Researcher: The binder covers a mostly helical surface, mixing hydrophobic side chains with arginines, on a putative PIN family toxin component of a toxin-antitoxin system from an Armatimonadota bacterium.

The target sequence is: MPQRVVFDSNVIISAIGWGGKPRQCLSLAQDGKVHGLTCSAILDEVHQKLIQKLRFSTDRAQRYIEALREFLEVISTTGEVKGVCKDPKDEAVLECAVLGKASYLVTGDRDHLLPIREFRGILIVSPAEFLRILESDST

The starting antibody Fv is: VH: QVQLVQSGAEVKKPGSSVKVSCKASGYTDTGNYINWVRQAPGQGLEWMGEIFIDFGFPYYNEKFKAKATITADKSTSTAYMELSSLRSEDTAVYYCARYNGENFTVLDYWGQGTTVTVSS VL: DIQMTQSPSSLSASVGDRVTITCRASQDKDVIVNWYQQKPGKAPKLLIYYTDQLKSGVPSRFSGSGSGTDFTFTISSLQPEDIATYFCQQGADDPYTFGGGTKVEIK

This is the structural model for those sequences.
């Protein structure tokens, strides 16, 4: 069974704009080597960041969101994960992982998400950590 | 040193199609995007669209969406553009180009161009 | 779409002259403009980006300015190697349209 994984918005935007380890992580989902999960809160933030940080037009950003939906499963969130984080966006990401039954949440957020390390059986890891985990599992 | 190397010149008859390639090589810190720009004889430049090679995400100028199909092969870092139902007004030089760093509108690296001539 | 009206379409000037090329955007959508030089048989070459930023390695005689819908490209002292066609390009909204070009020649 492929690992079930949520990528936070900053991992996705980094994969699209700059590449590196975030790109390698997202490519695993595109290639079907992991089962990628997302939600509207993450995709909305990616859409805004494509416009604000990469200066995409609204239509250009929307095309990339549509492309992400081709290989990421969109989880409907209900707001049941509350009071865990100060930032509602971080709570939506954690809820996506919980409702999507993720094994991993991949994030570069060293200030808020990474320090949690584990939430309800979900391991919260950096892109580098995630790639290292998968290398040890596959060869 | 970023380099973009395009396929050679093509002479085609009306109604046929042509596929132009653009192979990217050299080091870059940015995502692997290829843009296509056309220049008809004696005319200006027209942005046709882009593709993010790594994921195969094309995005088109609406003017060219029915004429051009942009694809990629990430294993060879090569982008392709196929022009269909060729007409004499499709005669042009077709350039591929890359963005400069974080500037996703600024085309800093250009291929040498591919001349496509459509004549009966 | 934002149209870019570039003028003049051609000009002749003497070595050492100040050369000015303008582009006008059809809409004010926080337009930024890039400027390219193209020599015959060659691909375009970026000179100025974000309206007024000189690309590294480009001679300081080239400059750009403007805001709103009106943008200007200047060669402060024309050199023989500056014979080329120059294009503006708006980078604010896709499709990223180019001006019609200005052919610069030496008298």
């Amino acid at each position: 069974m492929p690992q079930r994984v949520v990528f936070d918005s900053n991992v996705i935007i980094s994969a699209i704009g700059w590449g590196g380890k975030p790109r390698q992580c997202l490519s695993l989902a595109q290639d079907g080597k992991v089962h990628g999960l997302t939600c509207s809160a993450i995709l909305d933030e990616v859409h805004q960041k494509l416009i604000q940080k990469l200066r995409f037009s609204t239509d250009r950003a929307q095309r990339y969101i549509e492309a992400l939906r081709e290989f990421l499963e969109v989880i409907s969130t209900t707001g049941e994960v509350k009071g865990v984080c100060k930032d509602p966006k971080d709570e939506a990401v954690l809820e996506c992982a919980v409702l999507g039954k993720a094994s991993y949440l991949v994030t570069g957020d060293r200030d808020h998400l990474l320090p949690i390390r584990e939430f309800r059986g979900i391991l919260i890891v950096s892109p580098a950590e995630f790639l290292r985990i998968l290398e040890s599992d596959s060869t | 040193q970023v380099q973009l190397v395009q396929s050679g010149a093509e002479v085609k008859k009306p109604g046929s199609s042509v596929k132009v390639s653009c192979k990217a090589s050299g080091y870059t810190d940015t995502g692997n995007y290829i843009n296509w720009v056309r220049q008809a004889p004696g005319q200006g430049l027209e942005w046709m669209g882009e593709i993010f090679i790594d994921f195969g995400f094309p995005y088109y100028n609406e003017k060219f969406k029915a004429k051009a199909t942009i694809t990629a092969d990430k294993s060879t870092s090569t982008a392709y553009m196929e022009l269909s139902s060729l007409r004499s007004e499709d005669t042009a030089v077709y350039y591929c180009a890359r963005y400069n760093g974080e500037n996703f509108t600024v085309l800093d690296y250009w291929g040498q161009g591919t001349t496509v001539t459509v004549s009966s | 779409d934002i149209q870019m009206t570039q003028s003049p379409s051609s000009l002749s000037a003497s070595v050492g002259d100040r050369v000015t090329i303008t582009c006008r955007a059809s809409q004010d959508k926080d337009v930024i403009v890039n400027w390219y030089q193209q020599k015959p048989g060659k691909a375009p070459k970026l000179l100025i980006y974000y309206t007024d930023q000189l690309k590294s390695g480009v001679p300081s005689r080239f400059s750009g300015s403007g805001s709103g819908t009106d943008f200007t490209f200047t060669i402060s002292s024309l050199q023989p190697e500056d014979i080329a066609t120059y294009f503006c390009q708006q980078g604010a909204d896709d499709p990223y349209t180019f001006g019609g070009g200005t052919k610069v020649e030496i008298k």

What kind of evidence do we have?

Modeller: Every structure and outcome here is computed, and none comes from a binding measurement. Numbering runs sequentially along each chain, rather than by an antibody scheme. Each design is compared with the baseline, the best one so far.

Researcher: Heavy-chain Tyr59, in CDR-H2, lies against target Asp59, Arg60 and Arg63. What does Tyr59His do?

Modeller: Predicted affinity falls sharply. The complex has no reliable pose, so the contacts cannot tell us why.

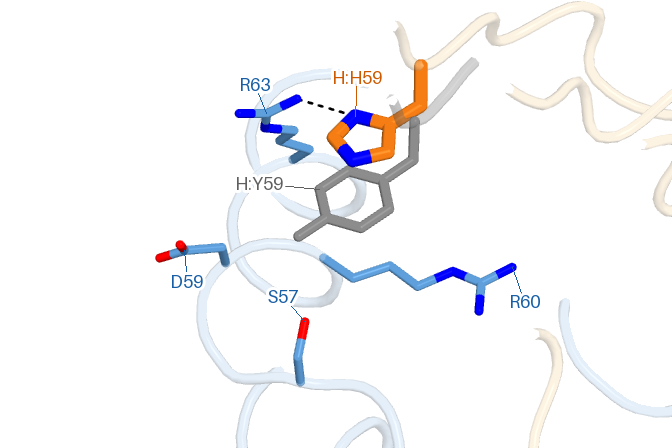
Heavy-chain Tyr59His near target Asp59, Arg60 and Arg63, with the old side chain gray, the new one orange and target residues blue. Each close-up shows one of several predicted models, with close polar atoms joined by dashes; the text counts only contacts that most of the models share.

Researcher: In the same loop, heavy-chain Phe55 rests on target Leu26, Ser27 and Gln30, with a backbone hydrogen bond to Gln30. What about Phe55Lys?

Modeller: That is predicted to be very damaging. The binding geometry is uncertain, but lysine plausibly makes a poor substitute for a flat ring on this partly hydrophobic patch.

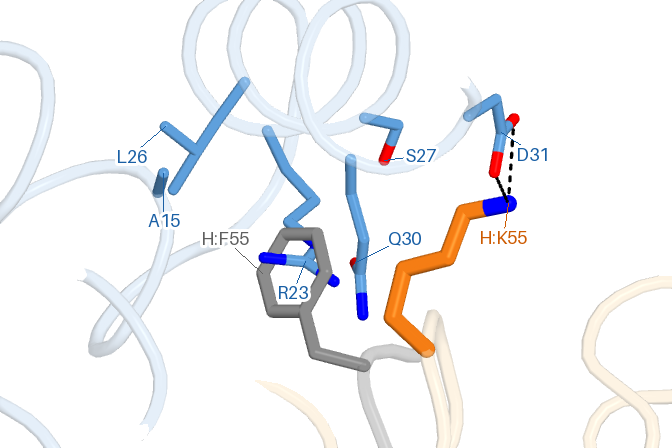
Heavy-chain Phe55Lys with target Arg23, Leu26, Ser27 and Gln30.

Researcher: The backbone of heavy-chain Pro58, also in CDR-H2, hydrogen-bonds to target Arg63. How does Pro58Thr fare?

Modeller: Predicted affinity increases greatly, and this becomes the baseline. Threonine only grazes Arg63, but heavy-chain Phe52 now reaches target Arg23 and heavy-chain Phe57 reaches target Leu68, while heavy-chain Phe104 loses target Gly17. Removing proline's backbone constraint may let the loop seat its aromatic rings better.

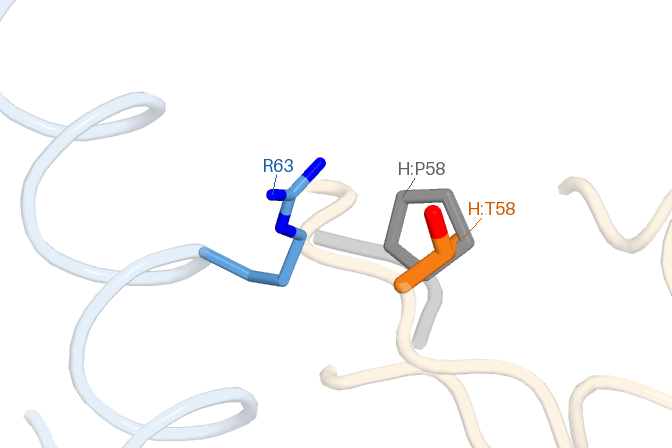
Heavy-chain Pro58Thr beside target Arg63.

Researcher: With Thr58 in place, heavy-chain Tyr59 still meets target Asp59, Arg60 and Arg63. And Tyr59Gln?

Modeller: Predicted affinity is lower. Glutamine keeps the arginines but loses Asp59. Light-chain Asp94 gains a salt bridge to target Arg63, while light-chain Tyr96 loses its hydrogen bond to target Arg60. That exchange may be a poor one.

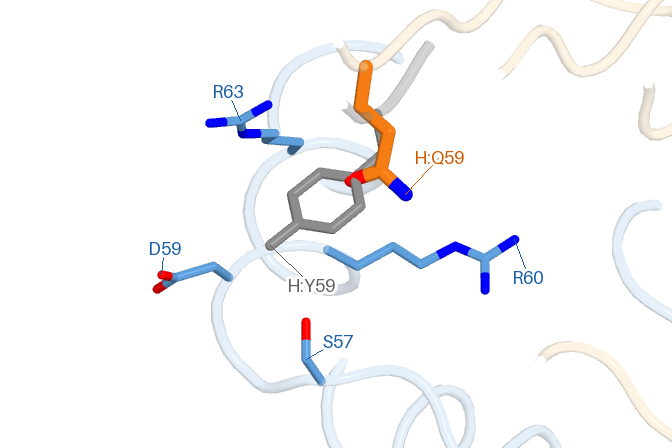
Heavy-chain Tyr59Gln with target Asp59, Arg60 and Arg63.

Researcher: Heavy-chain Phe57 in CDR-H2 nestles against target Tyr64, Ala67, Leu68 and Phe71. What happens with Phe57Gly?

Modeller: It is expected to reduce affinity severely. No dependable pose emerges, though removing the ring would presumably leave that hydrophobic helix face uncovered.

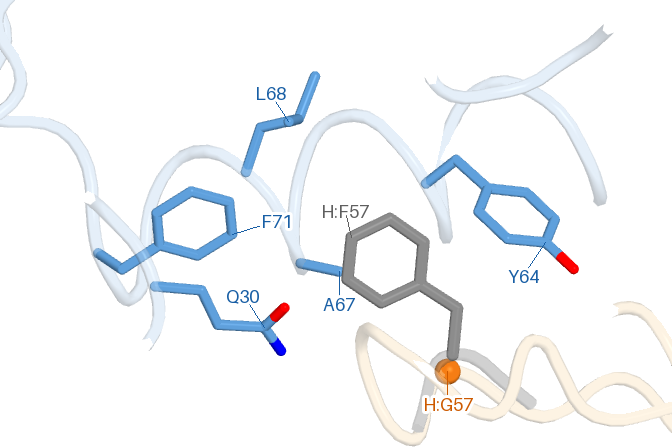
Heavy-chain Phe57Gly with target Tyr64, Ala67, Leu68 and Phe71.

Researcher: What if Tyr59Pro replaces the heavy-chain tyrosine lying against target Asp59, Arg60 and Arg63?

Modeller: Predicted affinity decreases steeply, and the binder's placement is unclear. Proline restricts the backbone and lacks an amide hydrogen, so it could distort this stretch of the antibody.

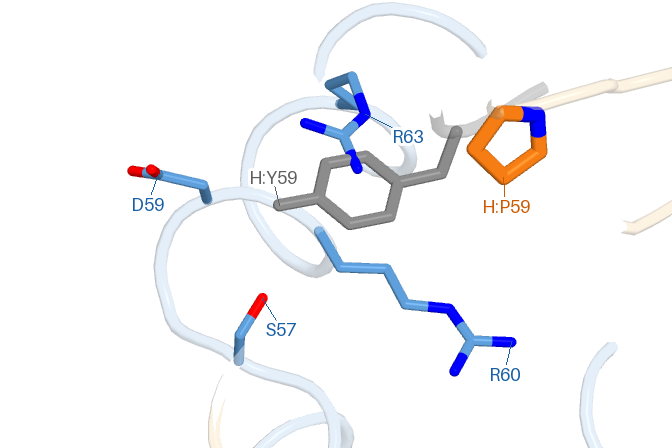
Heavy-chain Tyr59Pro near target Asp59, Arg60 and Arg63.

Researcher: In CDR-H3, heavy-chain Phe104 contacts target Leu54 and Phe56. What comes of Phe104Tyr?

Modeller: The swap is predicted to be tolerated, with no clear gain, so phenylalanine stays. Tyrosine keeps that packing, hydrogen-bonds to the backbone of target Gly17, and bonds through its own backbone to target Arg60. The cost of taking its hydroxyl out of water may cancel the benefit.

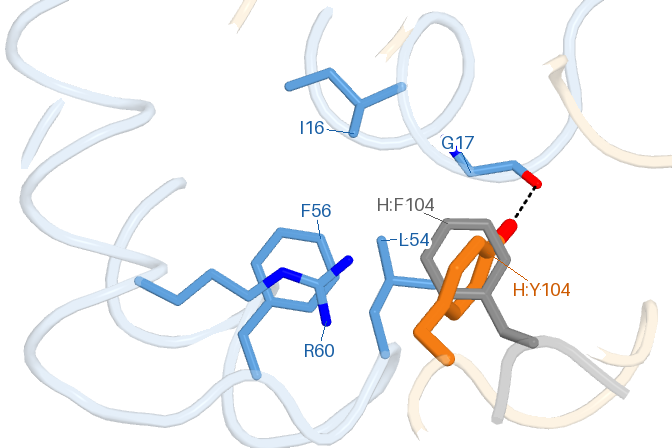
Heavy-chain Phe104Tyr with target Gly17, Leu54, Phe56 and Arg60.

Researcher: Heavy-chain Tyr59Gly removes the side chain that meets target Asp59, Arg60 and Arg63. What follows?

Modeller: Predicted affinity is about the same, and the baseline keeps tyrosine. Glycine hardly reaches Arg63, but heavy-chain Glu50 forms a salt bridge with it, giving up a hydrogen bond to target Tyr64. Heavy-chain Phe57 loses target Leu68, and light-chain Asp93 and Asp94 approach the like-charged target Asp59. The new bridge may offset these costs. The ring thus seems dispensable, and the contacts do not fully explain why glycine fares better than the other replacements.

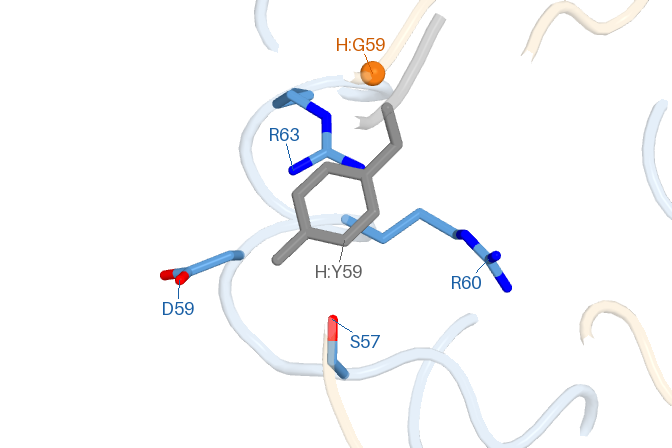
Heavy-chain Tyr59Gly with target Asp59, Arg60 and Arg63.

Researcher: Heavy-chain Tyr33, in CDR-H1, hydrogen-bonds to the backbone of target Ile16 and leans on target Tyr64. How about Tyr33Trp?

Modeller: Predicted affinity falls. Tryptophan touches target Ile16, Phe56 and Tyr64, but the hydrogen bond is gone. A well-placed hydroxyl appears to matter more here than a larger ring.

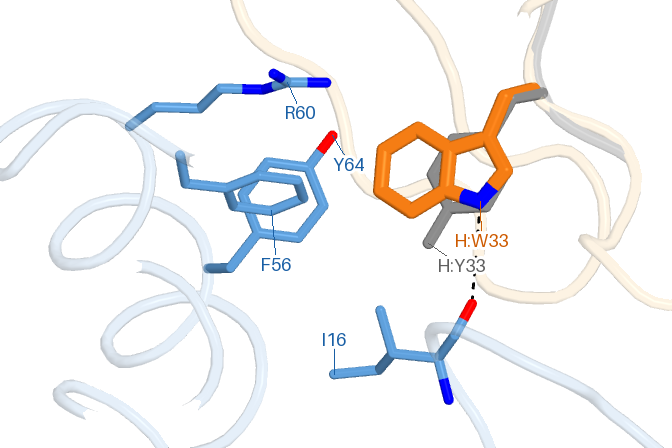
Heavy-chain Tyr33Trp with target Ile16, Phe56 and Tyr64.

Researcher: Heavy-chain Thr105 in CDR-H3 has no lasting contact with the target. What does Thr105His do?

Modeller: It is predicted to be strongly advantageous and joins Thr58 in the baseline. Histidine hydrogen-bonds to the backbone of target Leu54 and Arg55 and lies against target Arg55 and Phe56. Its polar ring probably supplies both reach and bonding groups for this edge. Heavy-chain Gly101 also gains a backbone hydrogen bond to target Trp18, heavy-chain Glu50 settles against target Arg60, and heavy-chain Phe104 trades target Phe56 for Gly17.

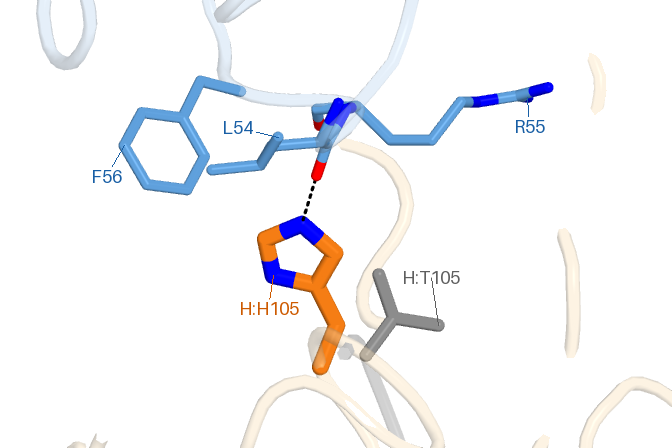
Heavy-chain Thr105His with target Leu54, Arg55 and Phe56.

Researcher: Light-chain Asp30, in CDR-L1, just brushes target Arg55. What is the effect of Asp30Asn?

Modeller: Predicted affinity is essentially unchanged, and the swap is not kept. Asparagine makes no persistent contact, suggesting the original charge was too peripheral to contribute much.

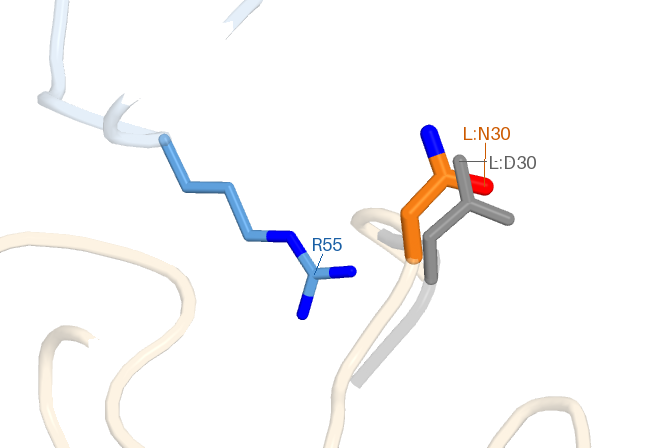
Light-chain Asp30Asn near target Arg55.

Researcher: Heavy-chain Phe55 now touches target Arg23, Leu26, Ser27, Gln30 and Phe71. What about Phe55Ile?

Modeller: Predicted affinity is much lower. Isoleucine retains Leu26 and Gln30, including the backbone hydrogen bond, but misses the rest. Packing also disappears between heavy-chain Glu50 and target Arg60 and between heavy-chain Phe52 and target Tyr64, as does the heavy-chain Gly101 bond to target Trp18. Taken with lysine, this suggests the patch needs a broad ring, beyond hydrophobicity alone.

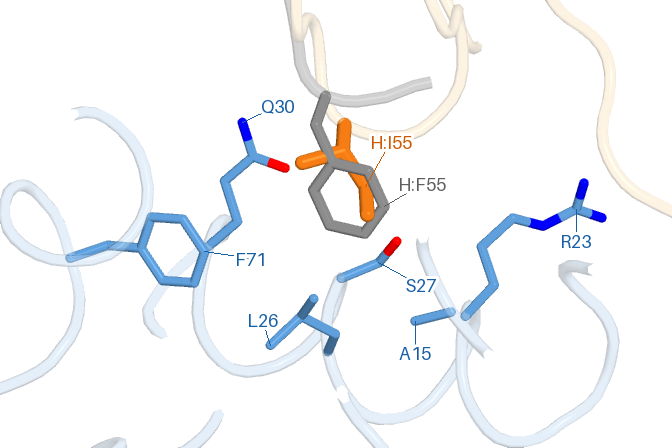
Heavy-chain Phe55Ile with target Arg23, Leu26, Ser27, Gln30 and Phe71.

Researcher: Heavy-chain Asp29 in CDR-H1 skims target Trp18, Gly19, Gly20 and Arg23. How does Asp29Glu compare?

Modeller: Predicted affinity holds about level, so aspartate remains. Glutamate only brushes Arg23, and its extra length apparently finds no firm partner.

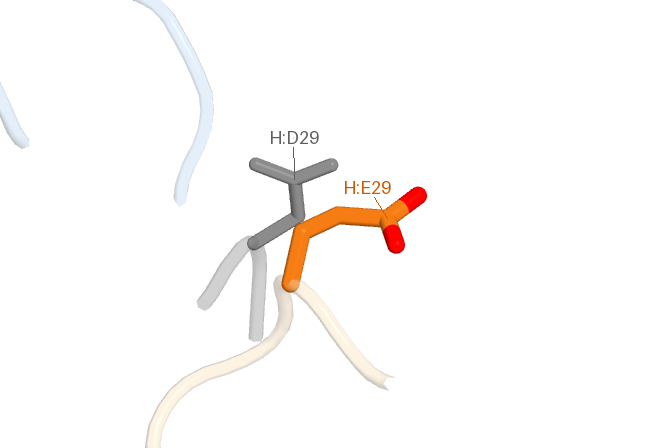
Heavy-chain Asp29Glu, with no target residue close enough to be drawn.

Researcher: Nearby, heavy-chain Gly31 makes only glancing contact with target Arg23. And Gly31Asp?

Modeller: This design is expected to reduce affinity. Aspartate forms no salt bridge with Arg23, and heavy-chain Glu50, Phe52 and Gly101 lose the same contacts as with Phe55Ile. Glycine may allow a close fit or backbone shape that aspartate disturbs.

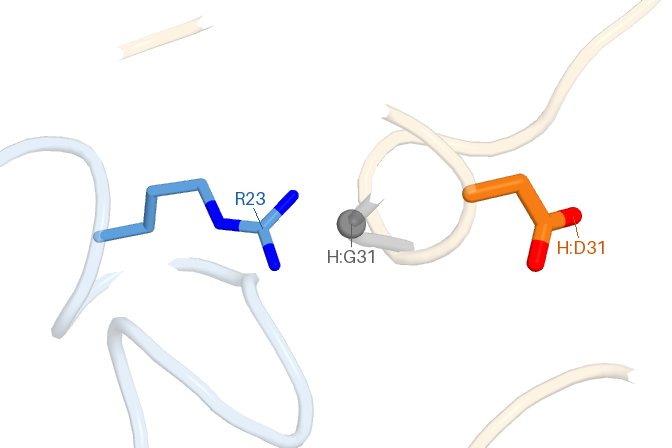
Heavy-chain Gly31Asp beside target Arg23.

Researcher: Heavy-chain Tyr99, in CDR-H3, hydrogen-bonds to target Arg60. What happens with Tyr99Trp?

Modeller: Predicted affinity decreases greatly. Tryptophan rests against Arg60 without the hydrogen bond. Heavy-chain Phe55, Phe57 and Phe104 pick up target Ala15, Ile16 and Arg55 respectively, but those same heavy-chain Glu50, Phe52 and Gly101 contacts go. The bulkier ring probably shifts the interface while depriving the arginine of a polar partner.

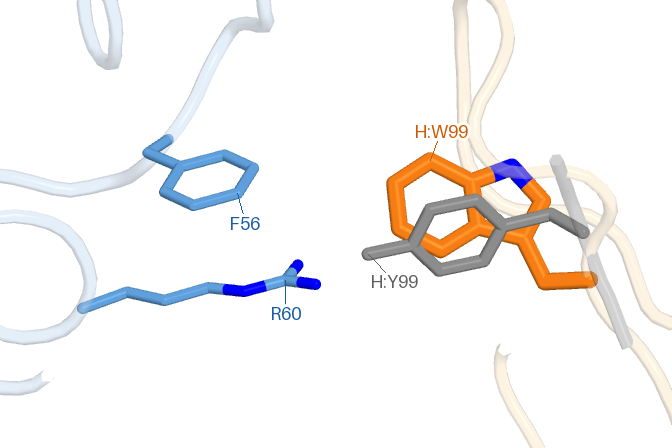
Heavy-chain Tyr99Trp with target Phe56 and Arg60.

Researcher: Heavy-chain Asp29Asn takes the charge off the residue skimming target Trp18, Gly19, Gly20 and Arg23. What results?

Modeller: It is predicted to be tolerated, leaving the baseline as it is. Asparagine has no stable target contact. As with glutamate, the position seems to contribute little.

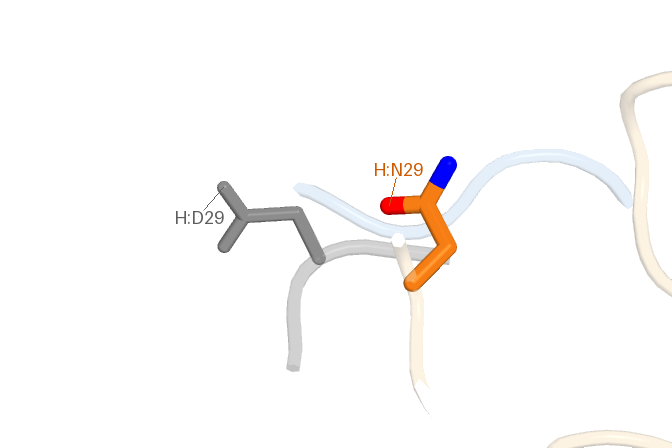
Heavy-chain Asp29Asn, with the old binder laid onto the new pose and no target residue near enough to draw.

Researcher: Heavy-chain Tyr33 still bonds to the target Ile16 backbone and touches target Tyr64. What does Tyr33Gly do?

Modeller: Predicted affinity falls a long way. Glycine loses both interactions, heavy-chain Phe52 leaves target Ile16 and Arg23, and heavy-chain Gly101 loses its bond to target Trp18. New contacts from heavy-chain Trp47, Phe55 and Phe57 do not compensate. Since tryptophan is less damaging, both ring and hydroxyl probably count.

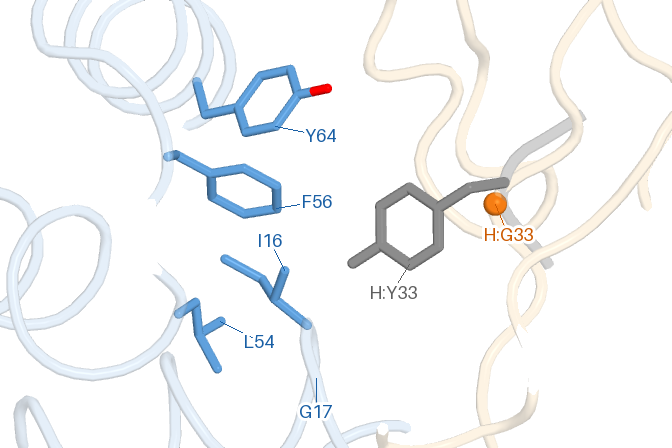
Heavy-chain Tyr33Gly with target Ile16, Gly17 and Tyr64.

Researcher: Which design comes out best overall?

Modeller: The one carrying heavy-chain Pro58Thr and Thr105His. Its predicted affinity is far higher than at the start, and its interface is modelled with confidence.

Its sequence is: VH: QVQLVQSGAEVKKPGSSVKVSCKASGYTDTGNYINWVRQAPGQGLEWMGEIFIDFGFTYYNEKFKAKATITADKSTSTAYMELSSLRSEDTAVYYCARYNGENFHVLDYWGQGTTVTVSS VL: DIQMTQSPSSLSASVGDRVTITCRASQDKDVIVNWYQQKPGKAPKLLIYYTDQLKSGVPSRFSGSGSGTDFTFTISSLQPEDIATYFCQQGADDPYTFGGGTKVEIK

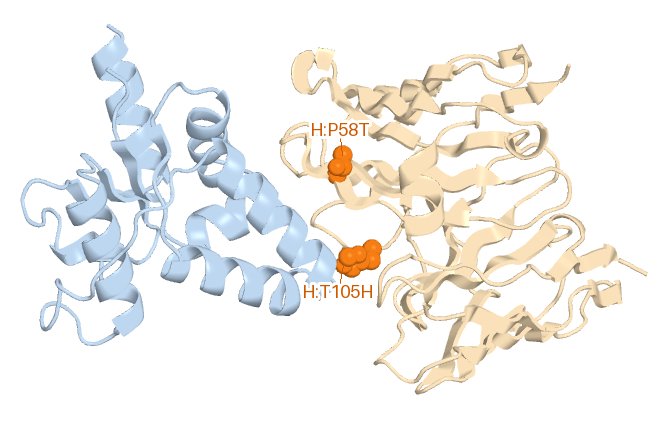
The whole final complex, with the target pale blue, the binder pale orange and the side chains that differ from the start as orange spheres.

Researcher: So what does this target want from a binder?

Modeller: The predictions favor aromatic cover for its helices: heavy-chain Phe55 over target Leu26, Gln30 and Phe71, and heavy-chain Phe57 over target Tyr64, Ala67 and Leu68. They also favor rings with well-placed polar groups: heavy-chain Tyr33 for the target Ile16 backbone, Tyr99 for target Arg60, and His105 for the target Leu54 and Arg55 backbone. Heavy-chain position 104 accepts phenylalanine or tyrosine, while threonine is preferred to proline at 58.

In the final model, heavy-chain Glu50 and light-chain Asp94 pair with target Arg60, and heavy-chain Asp54 with target Arg23, though no swap tests them directly. Conservative changes at heavy-chain 29 and light-chain 30 offer little. On the heavy chain, the predictions argue against losing the rings at 33, 55 or 57, putting tryptophan at 33 or 99, placing aspartate at 31, and using histidine, glutamine or proline at 59.